The target is the serine/threonine-protein kinase RsbW from Ilumatobacter, possibly a single domain of it.

Target sequence: MRYLARVAEHVDIEIPLHTRHASTVRAVAAAVCADLGFSVDAIDDLRLGVNEAVALLSDVDAGPEARLKITFEAGEGAVTVRCSRRGVDEEPHADDIDVLAKRILDAVVDEYGIAGGVFTVVKRVAPTS

Starting design, a 63-residue minibinder: GNWKLLVVPDEESEEEVEDPEDRIVLIILINEDDPFDRIIVRVSRRKFKLMLRVMEDALKELN

Structure prediction before any mutation:
């Protein structure tokens, strides 16, 4: 376990809400997974899932100070990614995930959803069978 | 656009970490043409070094 007195297993990234930096977010996701035993395919799957969350939450019309915060938490055979907006009043809801996004997420991640304004995706190291 | 890269210690993190490699750094990419267009990554020094090694290894495989 890597949580003794210090939490060093979290990686946070913060980007503007109105400008997509999808390639940077995907690179961070891949790097987070690198020492956790993920297959290349699983890392690619997580990157696709994170891309869907970022795409849904990004807002080209948002004010210049609005941010998208993304937290990668690595633990016990899984990575959990939590994405939320800062500096805006409107929160995303589960109904905002459209049919095509749901199809992608169903295929690439183990869990996903929006609750309390936070878009969460979970990818496990070992395939679920 | 022109981008500036800063790597600085996170002054908000606890100073009493036992291993300096567990200290948190901020990696800040700033678009010089738009100061609100910035990317901030918060990560331990240990994880950052691993991320750099992974990227270097991937480049070696892309021939």
């Amino acid at each position: 376990m890597r949580y003794l007195a210090r939490v060093a297993e979290h990686v946070d990234i913060e980007i503007p809400l109105h400008t997509r930096h999808a390639s940077t977010v995907r690179a961070v996701a891949a790097a987070v997974c690198a020492d956790l035993g993920f297959s290349v395919d699983a890392i690619d799957d997580l990157r696709l899932g994170v891309n869907e969350a970022v795409a849904l939450l990004s807002d080209v019309d948002a004010g210049p100070e609005a941010r998208l915060k993304i937290t990668f938490e690595a633990g016990e055979g899984a990575v959990t990614v939590r994405c939320s907006r800062r500096g805006v009043d409107e929160e995303p809801h589960a109904d905002d995930i459209d049919v095509l996004a749901k199809r992608i997420l169903d295929a690439v991640v183990d869990e996903y959803g929006i609750a309390g304004g936070v878009f969460t995706v979970v990818k496990r190291v070992a395939p679920t069978s | 656009g022109n981008w500036k890269l800063l790597v600085v210690p996170d002054e908000e993190s606890e100073e009493e970490v036992e291993d300096p490699e567990d200290r948190i750094v901020l990696i800040i990419l700033i678009n010089e043409d738009d100061p609100f267009d910035r990317i901030i990554v918060r990560v331990s020094r240990r994880k950052f070094k691993l991320m750099l090694r992974v990227m270097e290894d991937a480049l070696k495989e892309l021939n």

Everything below is computed, not measured: the structures are models, and each effect comes from comparing how a structure prediction model scores the interfaces.

The first variant, D34L + K47D, is strongly disfavored by the calculation, and the starting design stays the running best. In that design, the binder's Asp34 sits in a loop and only grazes the target's His18. Lys47, on the second helix, does much more: it packs against Val32, hydrogen-bonds to that residue's backbone and forms a salt bridge with the target's Asp35. With both substitutions in place, the model no longer settles on a credible way of docking. A likely contributor is charge, since Asp47 would put a negative group near Asp35 where a positive one had been.

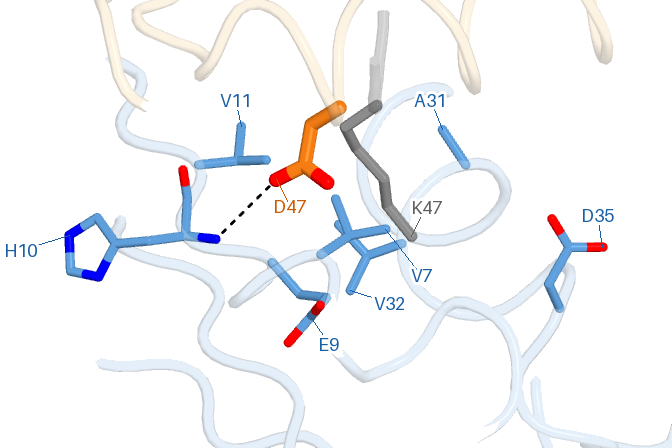
Close-up of K47D, with the old side chain in gray, the new one in orange and target residues including Glu9, Val32 and Asp35 in blue. Here and below, any dashes link polar atoms that lie close in one sampled model; a bond that most other predictions lack is treated as absent in the text.

Next comes E18Q + I40W, for which predicted affinity decreases, so it is not carried forward. Binder residue 18 lies in a loop and has no lasting contact with the target as either Glu or Gln. Residue 40 is on the third strand, where its backbone pairs with the backbone of the target's Glu14, and Trp40 keeps that pairing. What disappears is a neighboring salt bridge between the binder's Arg42 and the target's Asp12. Perhaps the much larger Trp side chain disturbs its surroundings.

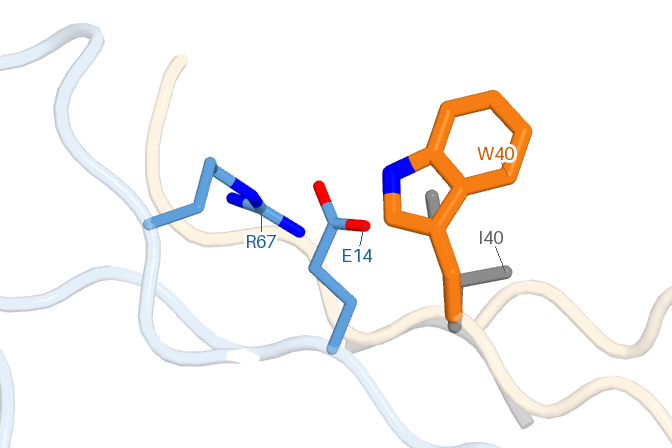
Close-up of I40W, with the target's Glu14 and Arg67.

E18R + I39M + V41I is also predicted to diminish binding, and the starting design remains the reference. Arg18 finds no steady partner. On the third strand, Ile39 packs against the target's Ile13, Ile15, His21 and Thr24; Met39 keeps all of these but Ile13. Ile41 still packs on Ile13, as Val41 did. Over on the helix, Lys47 loses its packing on Val32 and Val54 its packing on Ala34. Both strand substitutions stay hydrophobic, so side-chain shape may matter here as well as greasiness.

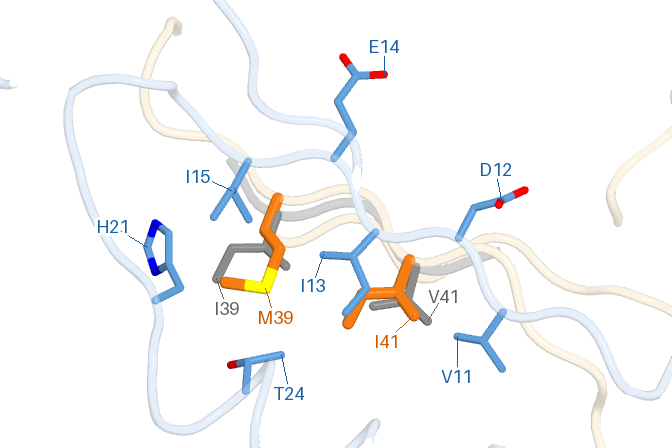
Close-up of I39M and V41I, with target residues including Ile13, Ile15, His21 and Thr24.

With I39T + S44P, predicted affinity increases by a large margin, and this variant becomes the running best. Thr39 still packs on Ile13 and Ile15 but gives up His21 and Thr24. Residue 44, at the end of the third strand, goes from a Ser without steady contacts to a Pro lightly touching Glu9, His10 and Val11. The helix changes too: Lys47 gains a hydrogen bond to the backbone of Ala31, Val54 moves from Ala34 to Ala27, and Leu50 moves from Asp35 to Ala31. Val43 loses its packing on Val11. Leu50 resting on Ala rather than on a charged Asp is a better chemical match and may be part of the gain, but the two substitutions can't be separated.

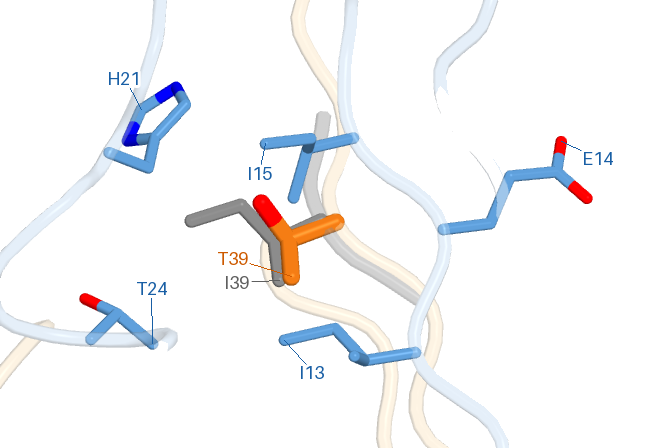
Close-up of I39T, with target residues including Ile13, Ile15, His21 and Thr24.

Built on that new reference, V43I + L50K + A58V is strongly disfavored by the calculation, and the modelled docking loses its credibility. The running best is unchanged. Before the substitutions, Val43 lightly touches the target's Val11, Leu50 packs on Ala31, and Ala58, further along the helix, brushes Thr24. Lys50 could in principle suit the nearby Asp35, so charge offers no obvious explanation. V43I and A58V both add bulk, which might crowd the interface, but the contacts don't say which substitution is at fault.

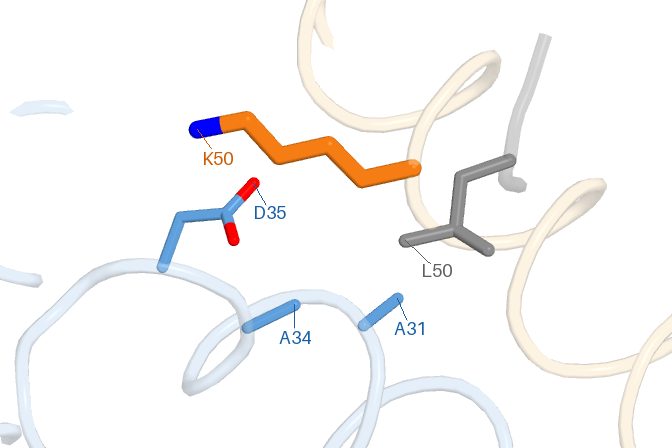
Close-up of L50K, with the target's Ala31, Ala34 and Asp35.

D37F + R38H + I40V fares just as poorly: predicted affinity drops sharply, no convincing pose remains, and the variant is set aside. Asp37, in the loop before the third strand, hydrogen-bonds to the target's His21. Arg38 uses its backbone to hydrogen-bond with Arg67, although its side chain brings like charge close to that residue. Ile40 pairs backbone to backbone with Glu14. The most plausible loss is at residue 37, where Phe has no polar group to replace that of Asp, though three simultaneous substitutions leave this unproven.

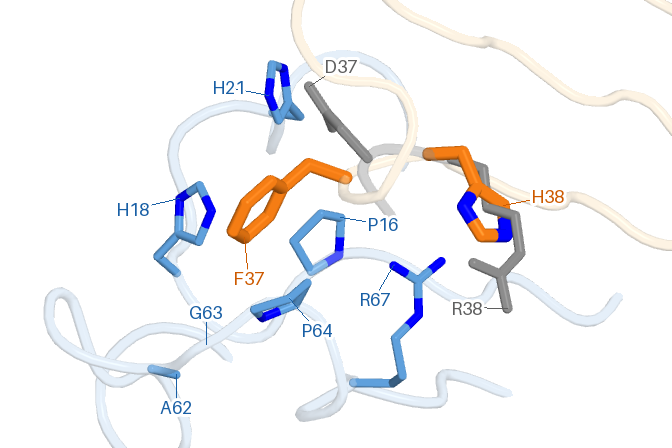
Close-up of D37F and R38H, with target residues including His21, Pro64 and Arg67.

For V43A + L50P, predicted affinity is essentially unchanged, and the running best stays in place. Ala43 now packs on Val11, which Val43 only touched, while Pro50 barely reaches Ala31, where Leu50 had packed. Elsewhere, the binder's Trp3 comes off His21, and Lys47 loses its hydrogen bond to the backbone of Ala31. Both new residues are small and nonpolar, so the local chemistry changes little, which may be why the sum is close to neutral.

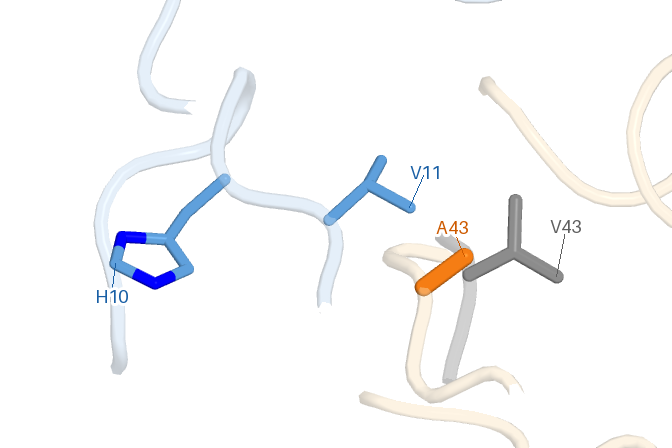
Close-up of V43A, with the target's His10 and Val11.

V41L + V54L is predicted to diminish binding greatly and is not kept. This happens even though Leu41 gains contacts: Val41 packs only on Ile13, whereas Leu41 reaches Val11, Ile13 and Val28. Leu54 packs on Ala27, just as Val54 did. The losses fall on the helix, where Lys47 gives up its hydrogen bonds to the backbones of Ala31 and Val32, and Met51 gives up its packing on Val28. The extra bulk of the Leu side chains may be what costs the helix these contacts.

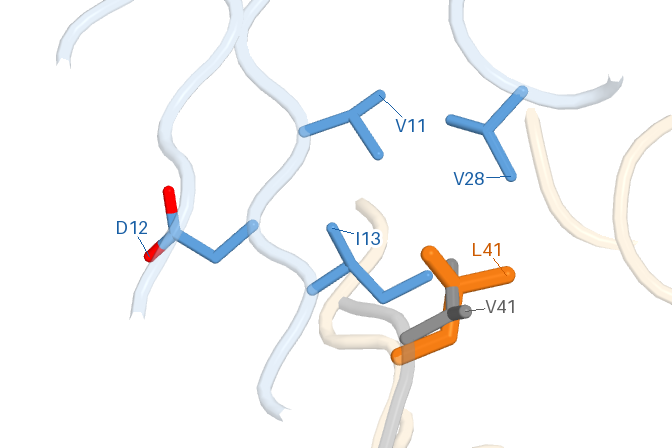
Close-up of V41L, with the target's Val11, Asp12, Ile13 and Val28.

The calculation also comes out strongly against F36D + V41P + V54L, which has no reliable docked arrangement; the running best holds. Phe36, in the loop ahead of the third strand, packs on the target's Pro64 and Glu65 while its backbone hydrogen-bonds to Arg67. Asp36 would exchange an aromatic ring for a negative charge beside Glu65, a likely source of repulsion. Val41 and Val54, which pack on Ile13 and Ala27, change at the same time, so the penalty can't be pinned on residue 36.

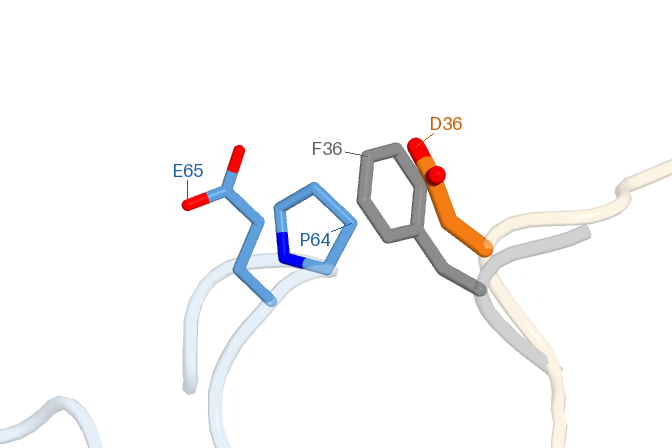
Close-up of F36D, with the variant laid onto the earlier design's pose beside the target's Pro64 and Glu65.

In V41L + P44D, Leu returns at position 41, this time with Asp at 44. Predicted affinity falls steeply, the binding mode is no longer well defined, and the variant is dropped. Val41 had been packing on Ile13, and Pro44 had been lightly touching Glu9, His10 and Val11. Asp44 would bring a negative charge toward Glu9, which is unlikely to help, though V41L may contribute just as much.

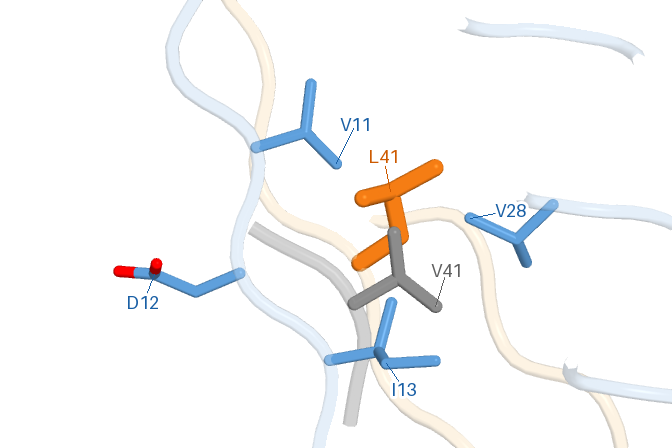
Close-up of V41L, with the target's Val11, Asp12, Ile13 and Val28.

F36V + T39H is heavily disfavored by the calculation, so the reference doesn't move. Val36 keeps the backbone hydrogen bond to Arg67 and the packing on Pro64 but no longer packs on Glu65. His39 trades Ile13 for Thr24, packing on it and hydrogen-bonding to it, and holds on to Ile15. Met51 picks up Val11. Against these gains, Trp3 and Asp37 both lose His21, and Lys47 loses its hydrogen bond to the backbone of Val32. Val is smaller than Phe and not aromatic, so it may simply cover less of the target's loop.

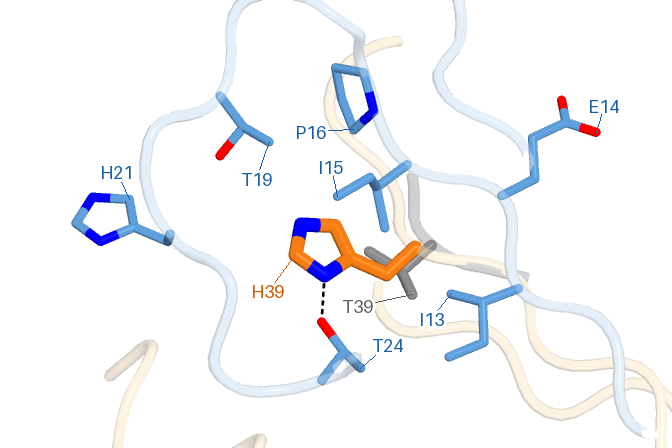
Close-up of T39H, with target residues including Ile13, Ile15, His21 and Thr24.

R38V + I40T + L50A leaves predicted affinity about where it was, and the running best is retained. Val38 makes only glancing contact with Glu14, Ile15, Pro16 and Arg67, and the backbone hydrogen bond to Arg67 is no longer seen. Thr40 preserves the backbone pairing with Glu14. Ala50 touches nothing steadily, where Leu50 had packed on Ala31. Removing Arg38's positive charge from beside Arg67 may offset some of these losses.

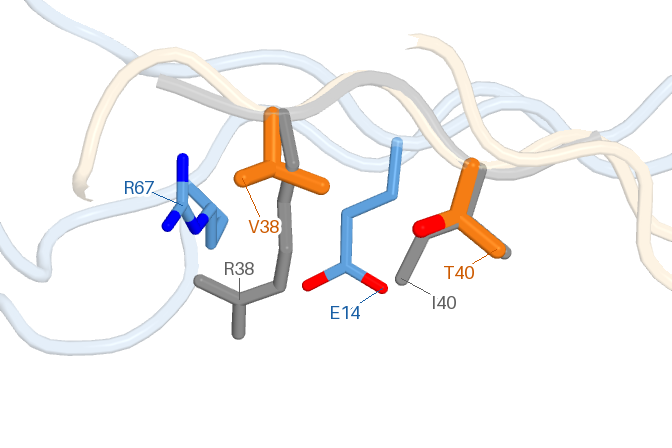
Close-up of R38V and I40T, with the target's Glu14 and Arg67.

R42V + R46V is predicted to diminish binding severely, again without a trustworthy pose, and goes no further. Arg42, on the third strand, packs on the target's Asp12 and pairs with it backbone to backbone. Arg46, at the start of the second helix, lightly touches Glu9. The pair of substitutions removes two positive charges that sit near acidic target residues, a reasonable explanation for the drop, although it doesn't show which Arg matters more.

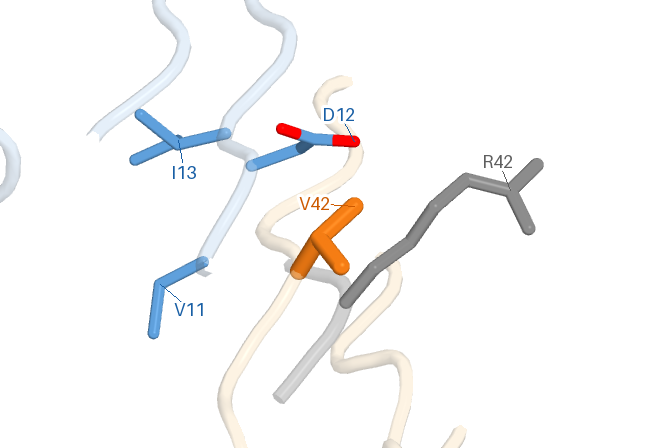
Close-up of R42V, with the variant laid onto the earlier design's pose beside the target's Val11, Asp12 and Ile13.

For M51N + A58R, predicted affinity also decreases greatly, and the running best stands. Met51 packs on Val28 and Ala31 from the second helix; Asn51 merely skims them. Arg58 gains hydrogen bonds to Thr24 and to the backbone of Arg20, and Val43 now packs on Val11. Yet Lys47 loses its hydrogen bonds to the backbones of Ala31 and Val32, and Leu50 comes away from Ala31. A smaller, polar Asn is a poor match for the hydrophobic surface that Met51 covers, which may outweigh the new polar contacts.

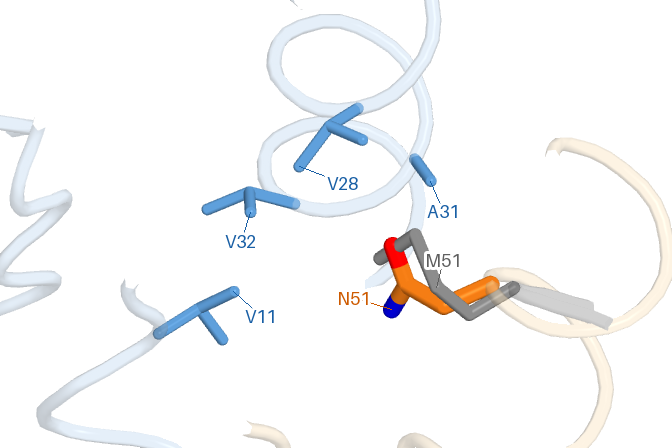
Close-up of M51N, with the target's Val11, Val28, Ala31 and Val32.

R38V + T39I + L50R is favored by the calculation, a plain improvement, and it replaces the running best. Val38 keeps the backbone hydrogen bond to Arg67 without the like charge that Arg38 brought. Ile39, a return to the starting residue, packs on Ile13, Ile15 and His21, one more partner than Thr39 had. Arg50 packs on Ala31 and Ala34 and forms a salt bridge with Asp35, whereas Leu50 had only Ala31. Lys47 loses its hydrogen bond to the backbone of Ala31. The opposite charges of Arg50 and Asp35 offer a natural reason for the gain, but the three substitutions arrive together and share the credit.

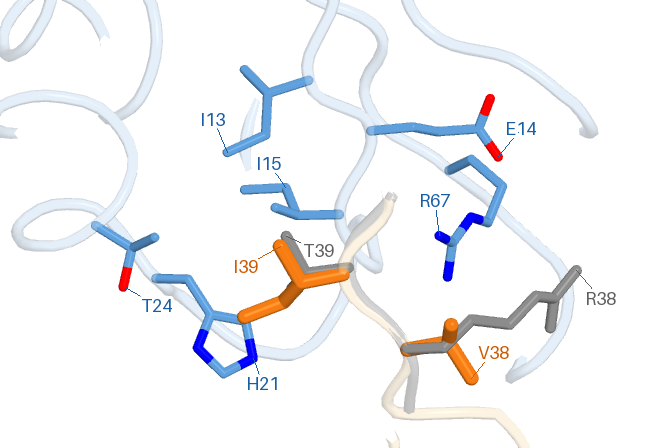
Close-up of T39I and R38V, with target residues including Ile13, Ile15, His21 and Arg67.

Against this new reference, R42S + K47L causes a large predicted loss of affinity and is left behind. Ser42 maintains the backbone pairing with Asp12 and packs on it, but Arg42's salt bridge is gone. Lys47 in the running best packs on Glu9, forms a salt bridge with it, and hydrogen-bonds to the backbones of Val32 and Ala34; Leu47 only brushes Glu9, Val11 and Ala31. Val43 gains packing on Val11, while Arg50 loses Ala31 and Met51 loses both Val28 and Ala31. Losing two positive charges that face Asp12 and Glu9 probably accounts for much of the damage.

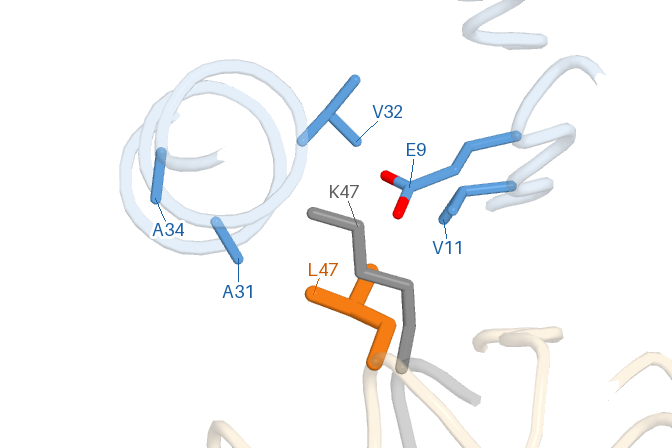
Close-up of K47L, with the target's Glu9, Val11, Ala31, Val32 and Ala34.

V43T + R46K + E61R produces no meaningful change in predicted affinity, and the running best remains. Thr43 touches Val11 as lightly as Val43 did, and Lys46 stays just as close to Glu9 as Arg46. Near the end of the helix, Glu61 had no steady contact, and Arg61 now hydrogen-bonds to Thr24. Met51 gains Val11 and Val32, and Val54 gains Val28, while Lys47 loses its hydrogen bond to the backbone of Ala34 and Met55 its packing on Thr24. R46K keeps the positive charge, consistent with its contact barely changing.

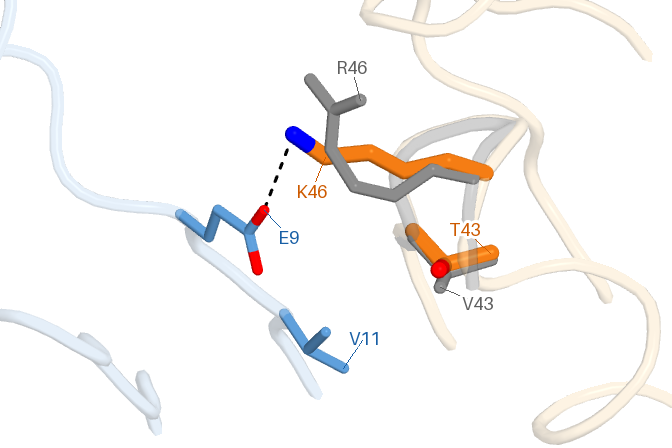
Close-up of R46K and V43T, with the target's Glu9 and Val11.

V41R + R50Y is strongly disfavored by the calculation, and the model places the binder differently on the target. The running best is kept. Arg41 leaves Ile13 to pack on Glu52 and Ile104, with a salt bridge to Glu52. Tyr50 gives up Ala31, Ala34 and the salt bridge with Asp35, and instead packs on Ala107 and hydrogen-bonds to its backbone. A long, charged Arg is a poor replacement for Val against Ile13, which may help explain why the original arrangement is abandoned.

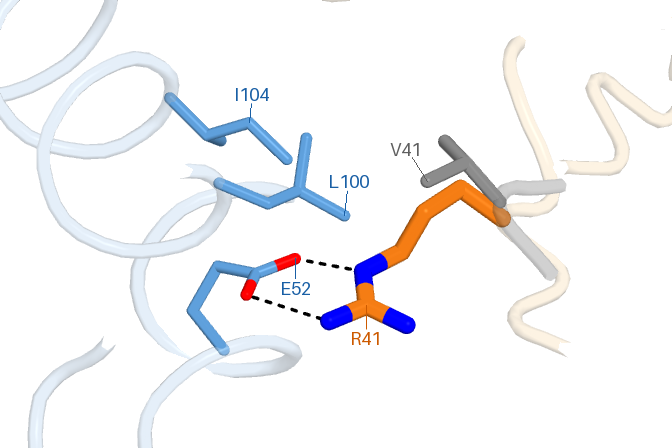
Close-up of V41R, with the old binder laid onto the new pose beside the target's Glu52, Leu100 and Ile104.

F36H + R46Y comes out level with the running best, which is therefore not replaced. His36 retains everything Phe36 had: packing on Pro64 and Glu65, and the backbone hydrogen bond to Arg67. Tyr46 packs on Glu9, which Arg46 only touched. Lys47 gains a hydrogen bond to the backbone of Ala31 but stops packing on Glu9. His is aromatic like Phe, which may be why it serves about as well in this loop.

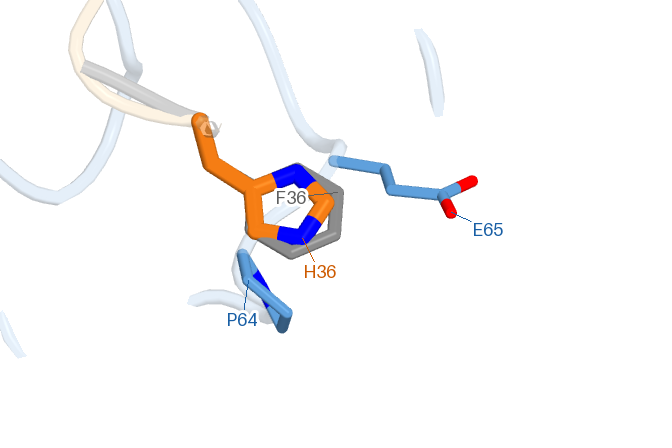
Close-up of F36H, with the target's Pro64 and Glu65.

The overall best is therefore the variant that brought in R38V + T39I + L50R on top of S44P. With residue 39 back to Ile, it differs from the starting design only by R38V, S44P and L50R, and its predicted affinity is far higher.

Final design: GNWKLLVVPDEESEEEVEDPEDRIVLIILINEDDPFDVIIVRVPRRKFKRMLRVMEDALKELN

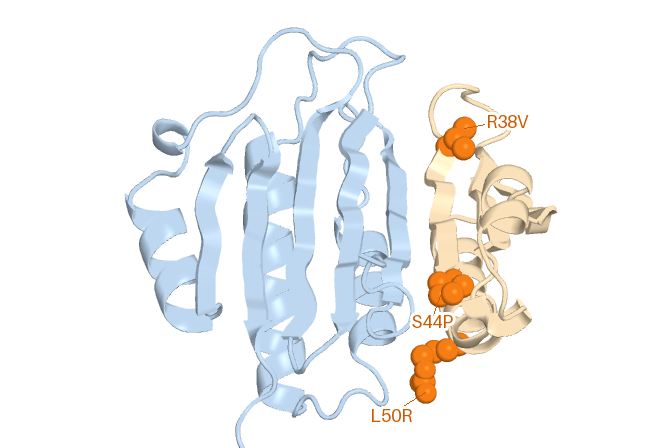
The whole final complex, with the target in pale blue, the binder in pale orange and the side chains that differ from the start as orange spheres.

What this target wants, as far as the predictions go, is a strand and a helix working together. On the third strand, the backbones of residues 40 and 42 pair with Glu14 and Asp12, and the side chains between and beside them should be compact and hydrophobic. Val is favored at 41: Ile, Leu, Pro and Arg all appear there only in losing variants, though never alone. Ile suits position 39, and Thr is workable. Position 42 favors Arg, facing Asp12.

In the loop before that strand, an aromatic residue at 36 fits against Pro64 and Glu65, and Asp37 is worth keeping for His21. At 38, Val avoids placing a positive charge beside Arg67.

On the second helix, the predictions favor Lys47 near Glu9 and Asp35, Arg50 for its salt bridge with Asp35, and Met51 over Val28 and Ala31. Position 50 is forgiving of Ala and Pro, but Lys appears there only in a losing combination, so positive charge alone is no guarantee. Positions 43 and 46 tolerate several residues.

The things to avoid are negative charge near Glu9, Asp35 or Glu65, the loss of positive charge facing Asp12 and Glu9, and extra bulk at 41. Because nearly every substitution was tested in company, these are preferences to test singly, not settled rules.